# Mutating a nanobody against a bacterial SnoaL-like protein

The target, a bacterial SnoaL-like domain-containing protein or one domain of it: MTATELVQAYYDAFNAGDMPAFLALLSEDVVHDINQGDRQMGKAAFAAFMDKMNRCYKERLSDIVVMQSADGSRAAAEFVVHGQYLANDEGLPPAQGQTYVLPAGAFFHIHCGKIARVTNYYNLNDWVEQVC

The starting nanobody: EVQLVESGGGLVQPGGSLRLSCTTSTSLPNLLSVGWYRQAPGKQRELVASIFLDRYIYYADSMKGRFTISRDNARNTVFLEMNNLTTEDTAVYYCNAKDKGFSFSGDSYWGQGTQVTVSS

The predicted pose of the binder on its target:
Amino acid sequence: MTATELVQAYYDAFNAGDMPAFLALLSEDVVHDINQGDRQMGKAAFAAFMDKMNRCYKERLSDIVVMQSADGSRAAAEFVVHGQYLANDEGLPPAQGQTYVLPAGAFFHIHCGKIARVTNYYNLNDWVEQVC
Amino acid sequence: EVQLVESGGGLVQPGGSLRLSCTTSTSLPNLLSVGWYRQAPGKQRELVASIFLDRYIYYADSMKGRFTISRDNARNTVFLEMNNLTTEDTAVYYCNAKDKGFSFSGDSYWGQGTQVTVSS
């Protein structure tokens, strides 16, 4: 798989809700940079993060454009998140089924045919304004 | 690490008023949220009022009109003014804050709580 094909498969698995397929694309030591959060190490931590996200939010990604470096070691994506906030996430505004739309982006490191790093960006203030 | 210290709890008669204070170790504009929860005996902790991004204010429906959240950024202090108290407002009141440097992972900070008792 090219880096672009790998990242596209990643987002296809996300949109399908297929967590086994999603996690299979990640390296065991994958680095996860959460937007405005700490860096998490390892597939187990990434899986736990996805479990929490799937409990509290329902999200679909659209308008996905994937780009890669010439040597295929890096990739980037821009996309739009369409979400619904369904269960309370501690310390955030109360969940009331609010819908939100967020332009977002991510950067990837590709190593040995697996995703070795995912770094996500979106405007957290924009999300708070939509769900308050 | 954010440290939170509550004060202002106590015993008050029905119809009375109290003002709770929460002093934070971090400047309030640097927080994603700061606010108040309460827990009555045998009940789950519930959100009372909170300030998000130092400007968006939320009140639980049952507290609207009786409770007012405010802040003094110079003193790193958040207040809850509680008016027209009833025995149903008896609970431990907790200050909670979430740092802007955290993700959706649920890492927030709690104070030790201050007891509010409303009895005749």

The target site combines a loop running from Asp89 to Pro94, helical stretches around Met53 and Leu124 to Glu129, and a strand carrying Asp38. Numbering is sequential along each chain, not an antibody scheme.

None of these nanobodies has been made or assayed, so every structure and binding effect is a prediction. Each trial mutates the incumbent, the best design so far.

## The binder's CDR2 and CDR3 loops

Trial 1 changes tyrosine 56 to glutamate in CDR2 and serine 108 to threonine in CDR3. The starting design has no reliable placement on the target, so neither original residue has known partners. The variant is expected to be a weaker binder. Its placement is also uncertain, leaving no contacts to explain why.

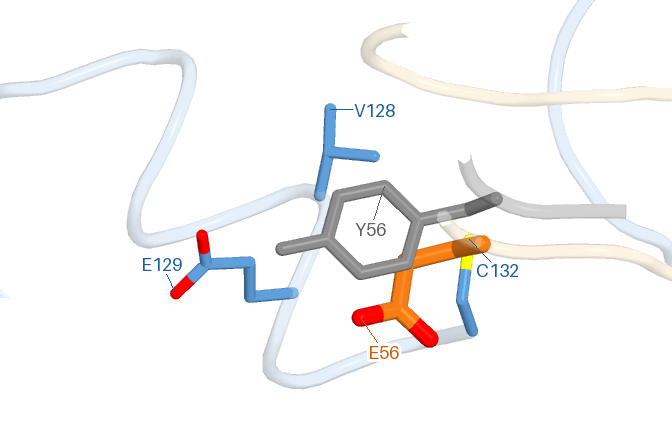
Tyrosine 56 to glutamate near target Val128, Glu129 and Cys132, with the old side chain gray, the new one orange and target residues blue. These views use one predicted model apiece and draw its polar contacts as dashes; a bond that most other predictions lack is treated as absent in the text.

Trial 2 mutates leucine 53 to isoleucine and tyrosine 58 to isoleucine, both in CDR2. The modelled interface deteriorates. The pose stays unsettled, and neither mutation can be singled out.

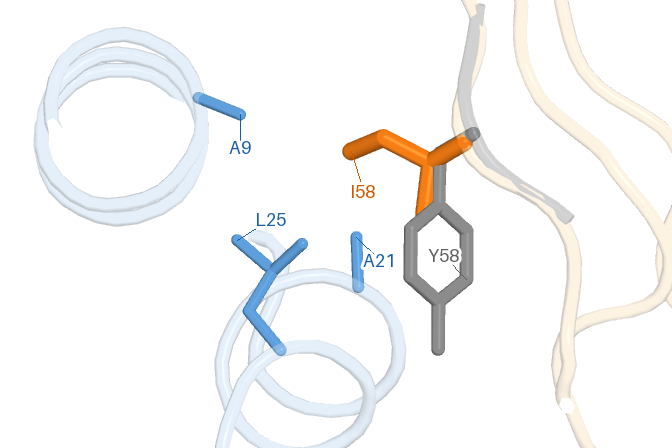
Tyrosine 58 to isoleucine with target Ala9, Ala21 and Leu25, the old binder overlaid on the new pose.

Trial 3 changes only tyrosine 58 to asparagine. Weaker binding is predicted, again without a dependable pose. A small polar amide may be a poor substitute for the ring.

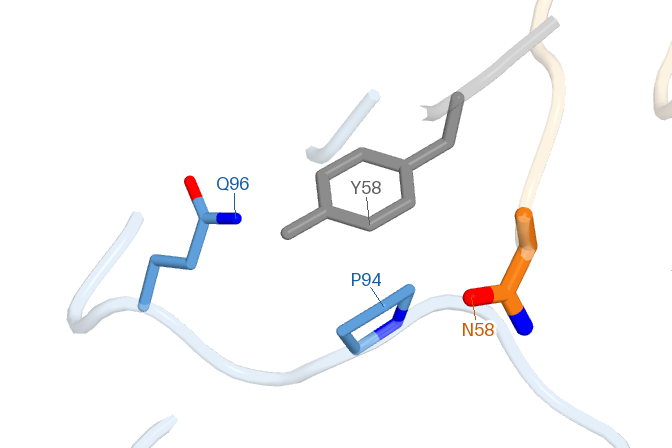
Tyrosine 58 to asparagine with target Pro94 and Gln96.

Trial 4 pairs tyrosine 58 to glutamate with serine 105 to threonine in CDR3. This design is expected to be a weaker binder. With its position unresolved, the added charge and the added methyl group are both suspects.

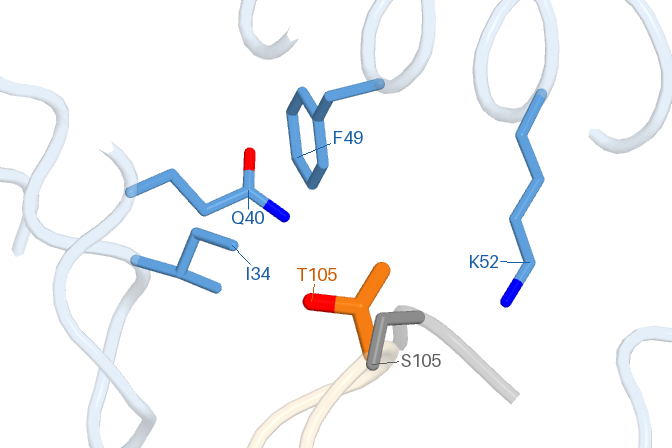
Serine 105 to threonine with target Ile34, Gln40, Phe49 and Lys52.

Trial 5 takes tyrosine 58 to phenylalanine, removing just the hydroxyl. The modelled interface deteriorates. The hydroxyl may matter, but no trustworthy pose shows how.

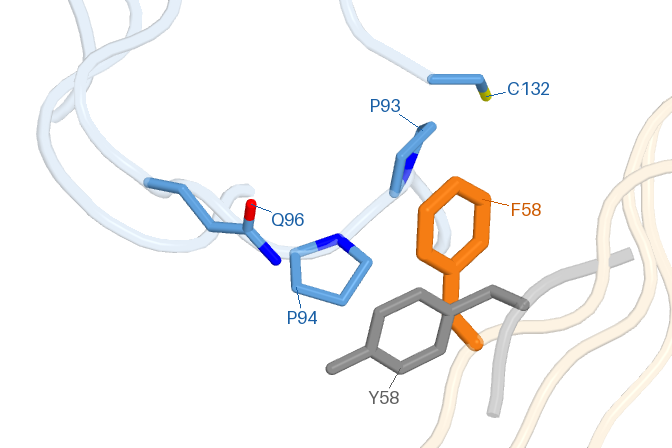
Tyrosine 58 to phenylalanine with target Pro93, Pro94, Gln96 and Cys132.

Trial 6 changes phenylalanine 102 to aspartate and serine 105 to glycine, two CDR3 residues without established contacts. The result is expected to be a much stronger binder and becomes the incumbent. A credible pose emerges, in which the Gly105 backbone hydrogen-bonds to target Asp89 and Asp102 has no consistent partner. Glycine may let the loop adopt a shape that serine disfavors, though either mutation could be responsible.

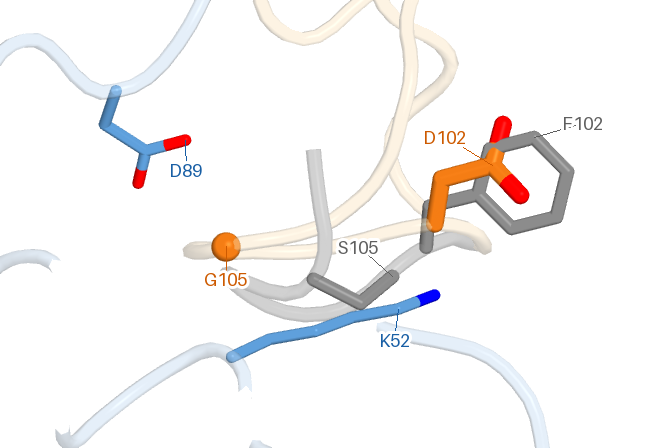
Serine 105 to glycine and phenylalanine 102 to aspartate with target Lys52 and Asp89, the old binder overlaid on the new pose.

## CDR2 and the target's loop and helix

Trial 7 mutates phenylalanine 52 to leucine. The phenylalanine rests against target Leu92, Pro93 and Cys132. The modelled interface improves greatly, and this mutation joins the previous pair in the incumbent. Leu52 keeps only Pro93, while the binder's framework Tyr37 now lies against target Gly91. The smaller side chain probably lets the target loop sit closer to the framework.

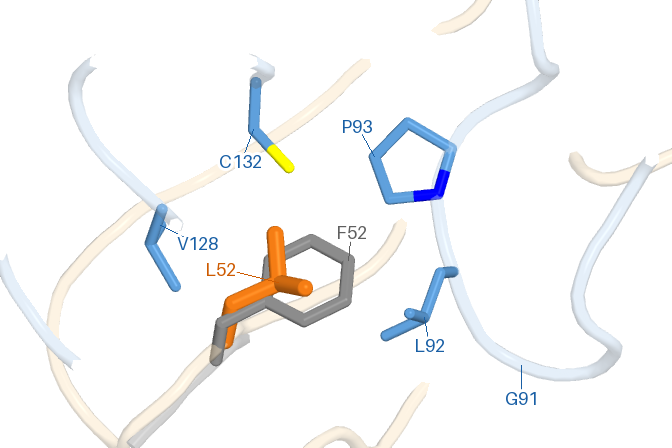
Phenylalanine 52 to leucine with target Gly91, Leu92, Pro93, Val128 and Cys132.

Trial 8 changes leucine 53 to lysine, where the leucine nestles against Leu124, Asn125 and Val128 of the target helix. A much weaker binder is expected. The pose becomes unreliable, plausibly because a charged group is costly to bury on this largely nonpolar patch.

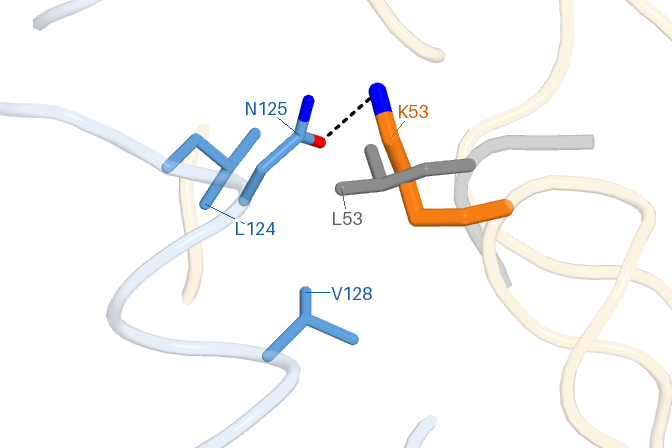
Leucine 53 to lysine with target Leu124, Asn125 and Val128.

Trial 9 combines tyrosine 58 to valine with aspartate 102 to leucine. Tyr58 covers target Pro93 and Pro94, and Asp102 in this incumbent lies near the similarly charged target Asp38. The modelled interface deteriorates sharply. Val58 reaches only Pro93, and Leu102 finds no lasting partner. Binder Leu52 gains target Val128, but binder Tyr37 no longer presses on Gly91. Aromatic rings stack well on proline, so losing the ring may account for part of the decline.

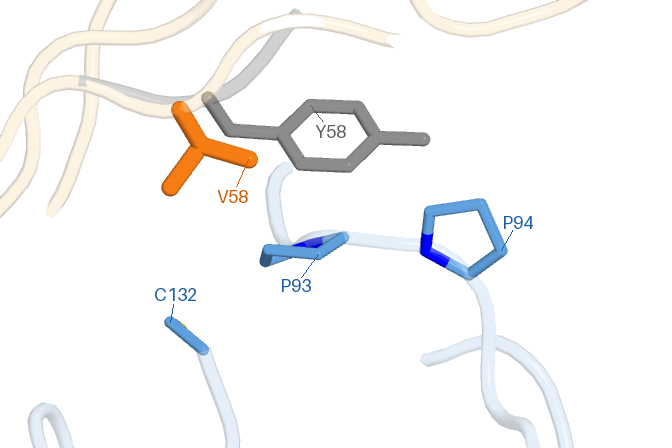
Tyrosine 58 to valine with target Pro93, Pro94 and Cys132.

Trial 10 changes arginine 55 to tyrosine in CDR2 and aspartate 102 to glycine. The arginine grazes target Asn125, and the aspartate neighbors Asp38. The variant is expected to be a far weaker binder. Tyr55 lies against Asn125 and hydrogen-bonds to target Glu129, while Gly102 brushes Ile34 and Phe49. Binder Tyr56 gives up Glu129 for Cys132, Leu52 gains Val128, and Phe104 loses Leu92. The new tyrosine may displace its neighbor rather than add to the interface, though the glycine could also be at fault.

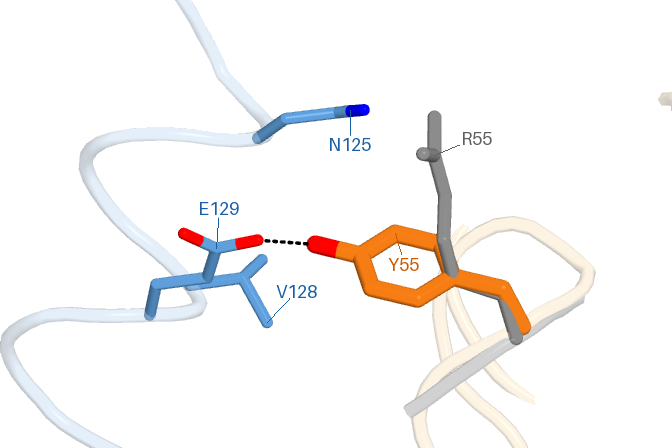
Arginine 55 to tyrosine with target Asn125, Val128 and Glu129.

## CDR1 and the nonpolar patches

Trial 11 mutates proline 29 to serine in CDR1 and phenylalanine 104 to proline in CDR3. Pro29 has no regular partner, whereas Phe104 sits among target Met53, Tyr57, Leu92, Tyr122, Leu124 and Trp127. The modelled interface is essentially unchanged, and the incumbent stays. Ser29 is likewise unengaged, Pro104 retains Met53, Tyr57 and Trp127, and binder Leu52 picks up Val128. A compact nonpolar ring may suffice here, unless the two mutations offset each other.

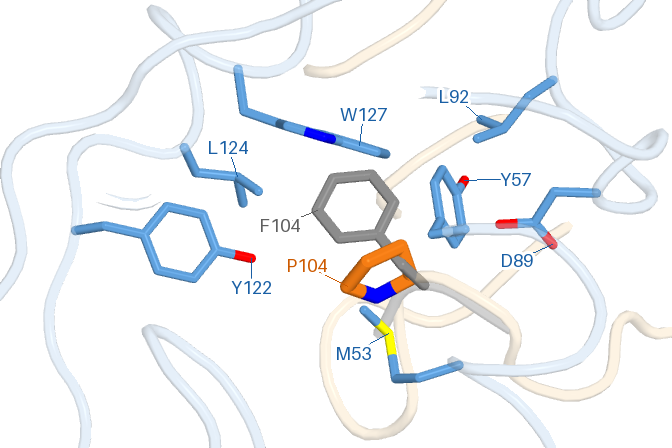
Phenylalanine 104 to proline with target Met53, Tyr57, Asp89, Leu92, Tyr122, Leu124 and Trp127.

Trial 12 changes serine 33 to glutamine in CDR1 and leucine 53 to glutamate. Ser33 hydrogen-bonds to the target's Gly91 backbone, and Leu53 covers Leu124, Asn125 and Val128. Predicted binding is much weaker. Gln33 touches Gly91 without the hydrogen bond, and Glu53 keeps only Leu124. Binder Leu32 and Lys98 lose target Leu92, although Leu52 gains it and Val128. The result fits a dislike of charge at position 53, but the lost bond may also contribute.

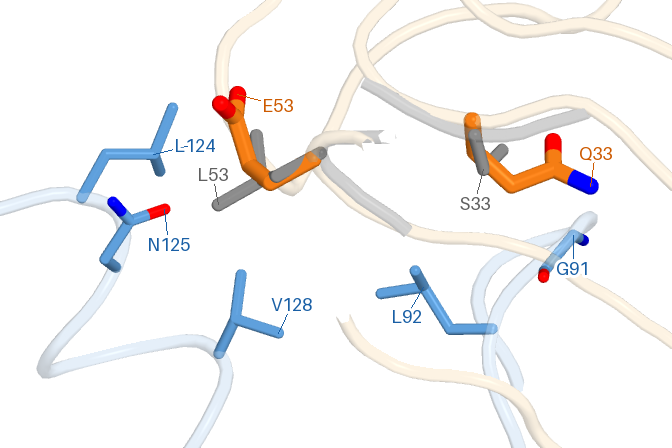
Leucine 53 to glutamate and serine 33 to glutamine with target Gly91, Leu92, Leu124, Asn125 and Val128.

## CDR3 beside the target's acidic residues

Trial 13 takes serine 108 to arginine. The serine touches and hydrogen-bonds to target Glu90. The modelled interface deteriorates greatly. Arg108 forms a salt bridge with Glu90 but also approaches the target's positive Arg55. Backbone hydrogen bonds vanish between binder Lys98 and Glu90 and between binder Gly101 and Asp38, suggesting that the long side chain pushes CDR3 out of position.

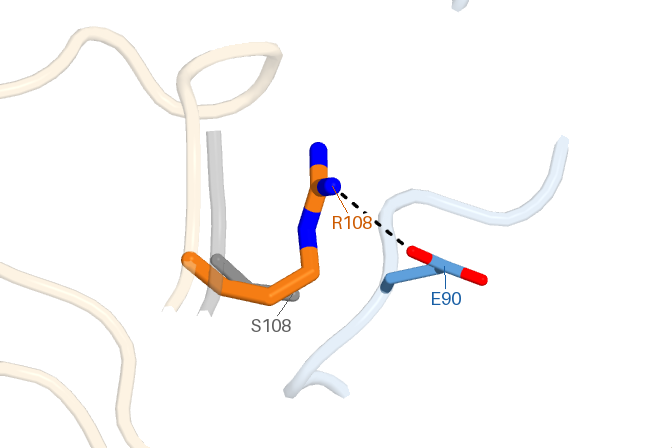
Serine 108 to arginine with target Glu90.

Trial 14 changes aspartate 102 to tyrosine, removing the negative charge beside target Asp38. This design is expected to be a weaker binder. Tyr102 settles against target Phe49, Met53 and Tyr122, yet binder Gly101 loses its backbone bond to Asp38, and binder Asp99 now lies near that acid. Aspartate may support the loop's shape, something its own contacts do not reveal.

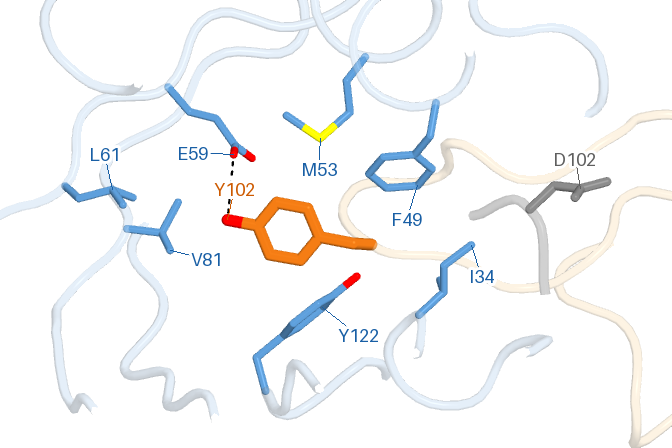
Aspartate 102 to tyrosine with target Ile34, Phe49, Met53, Glu59, Leu61, Val81 and Tyr122, the old binder overlaid on the new pose.

Trial 15 mutates serine 108 to glutamine, replacing the hydroxyl bonded to target Glu90 with a longer amide. A much weaker binder is expected. Gln108 still touches Glu90, but without a hydrogen bond. Binder Lys98 gains Gly91 and Ser103 bonds to Tyr122, while Phe104 loses Leu92 and Leu124. As with arginine, extra length seems to disturb the loop.

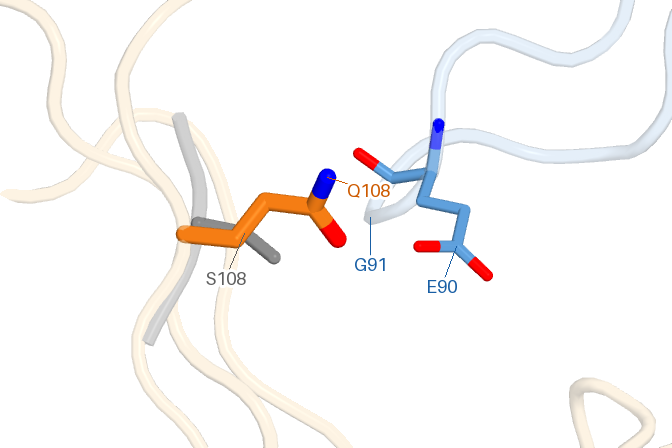
Serine 108 to glutamine with target Glu90 and Gly91.

## What this target wants from a binder

The best design comes from trial 7 and carries phenylalanine 52 to leucine, phenylalanine 102 to aspartate and serine 105 to glycine. It has a confidently modelled interface and is expected to be a much stronger binder than the start.

Its sequence: EVQLVESGGGLVQPGGSLRLSCTTSTSLPNLLSVGWYRQAPGKQRELVASILLDRYIYYADSMKGRFTISRDNARNTVFLEMNNLTTEDTAVYYCNAKDKGDSFGGDSYWGQGTQVTVSS

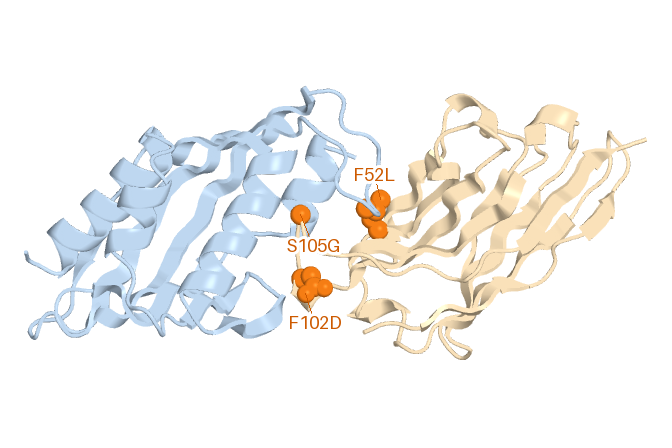
The final complex, with the target pale blue, the binder pale orange and the side chains that differ from the start as orange spheres.

The predictions favor a close fit around the target's Asp89 to Pro94 loop. Binder Lys98 forms a salt bridge with Asp89, and the Gly105 backbone bonds to the same residue. Ser108 and Trp110 hydrogen-bond to Glu90, and Ser33 and Tyr37 to the Gly91 backbone. Leu32 meets Leu92, while the prolines are best served by leucine rather than phenylalanine at 52 and by tyrosine at 58.

On the target helix, the models favor nonpolar Leu53, with Tyr56 bonding to Glu129. Binder position 104 fills the patch around Met53, Tyr57 and Trp127, where phenylalanine or possibly proline serves. Aspartate is preferred at 102 despite the nearby target Asp38, which binder Gly101 holds through the backbone.

The predictions argue against charge at binder position 53, long side chains at 108 and replacing Tyr58. A new salt bridge or extra packing is no guarantee of improvement when neighboring backbone hydrogen bonds are lost.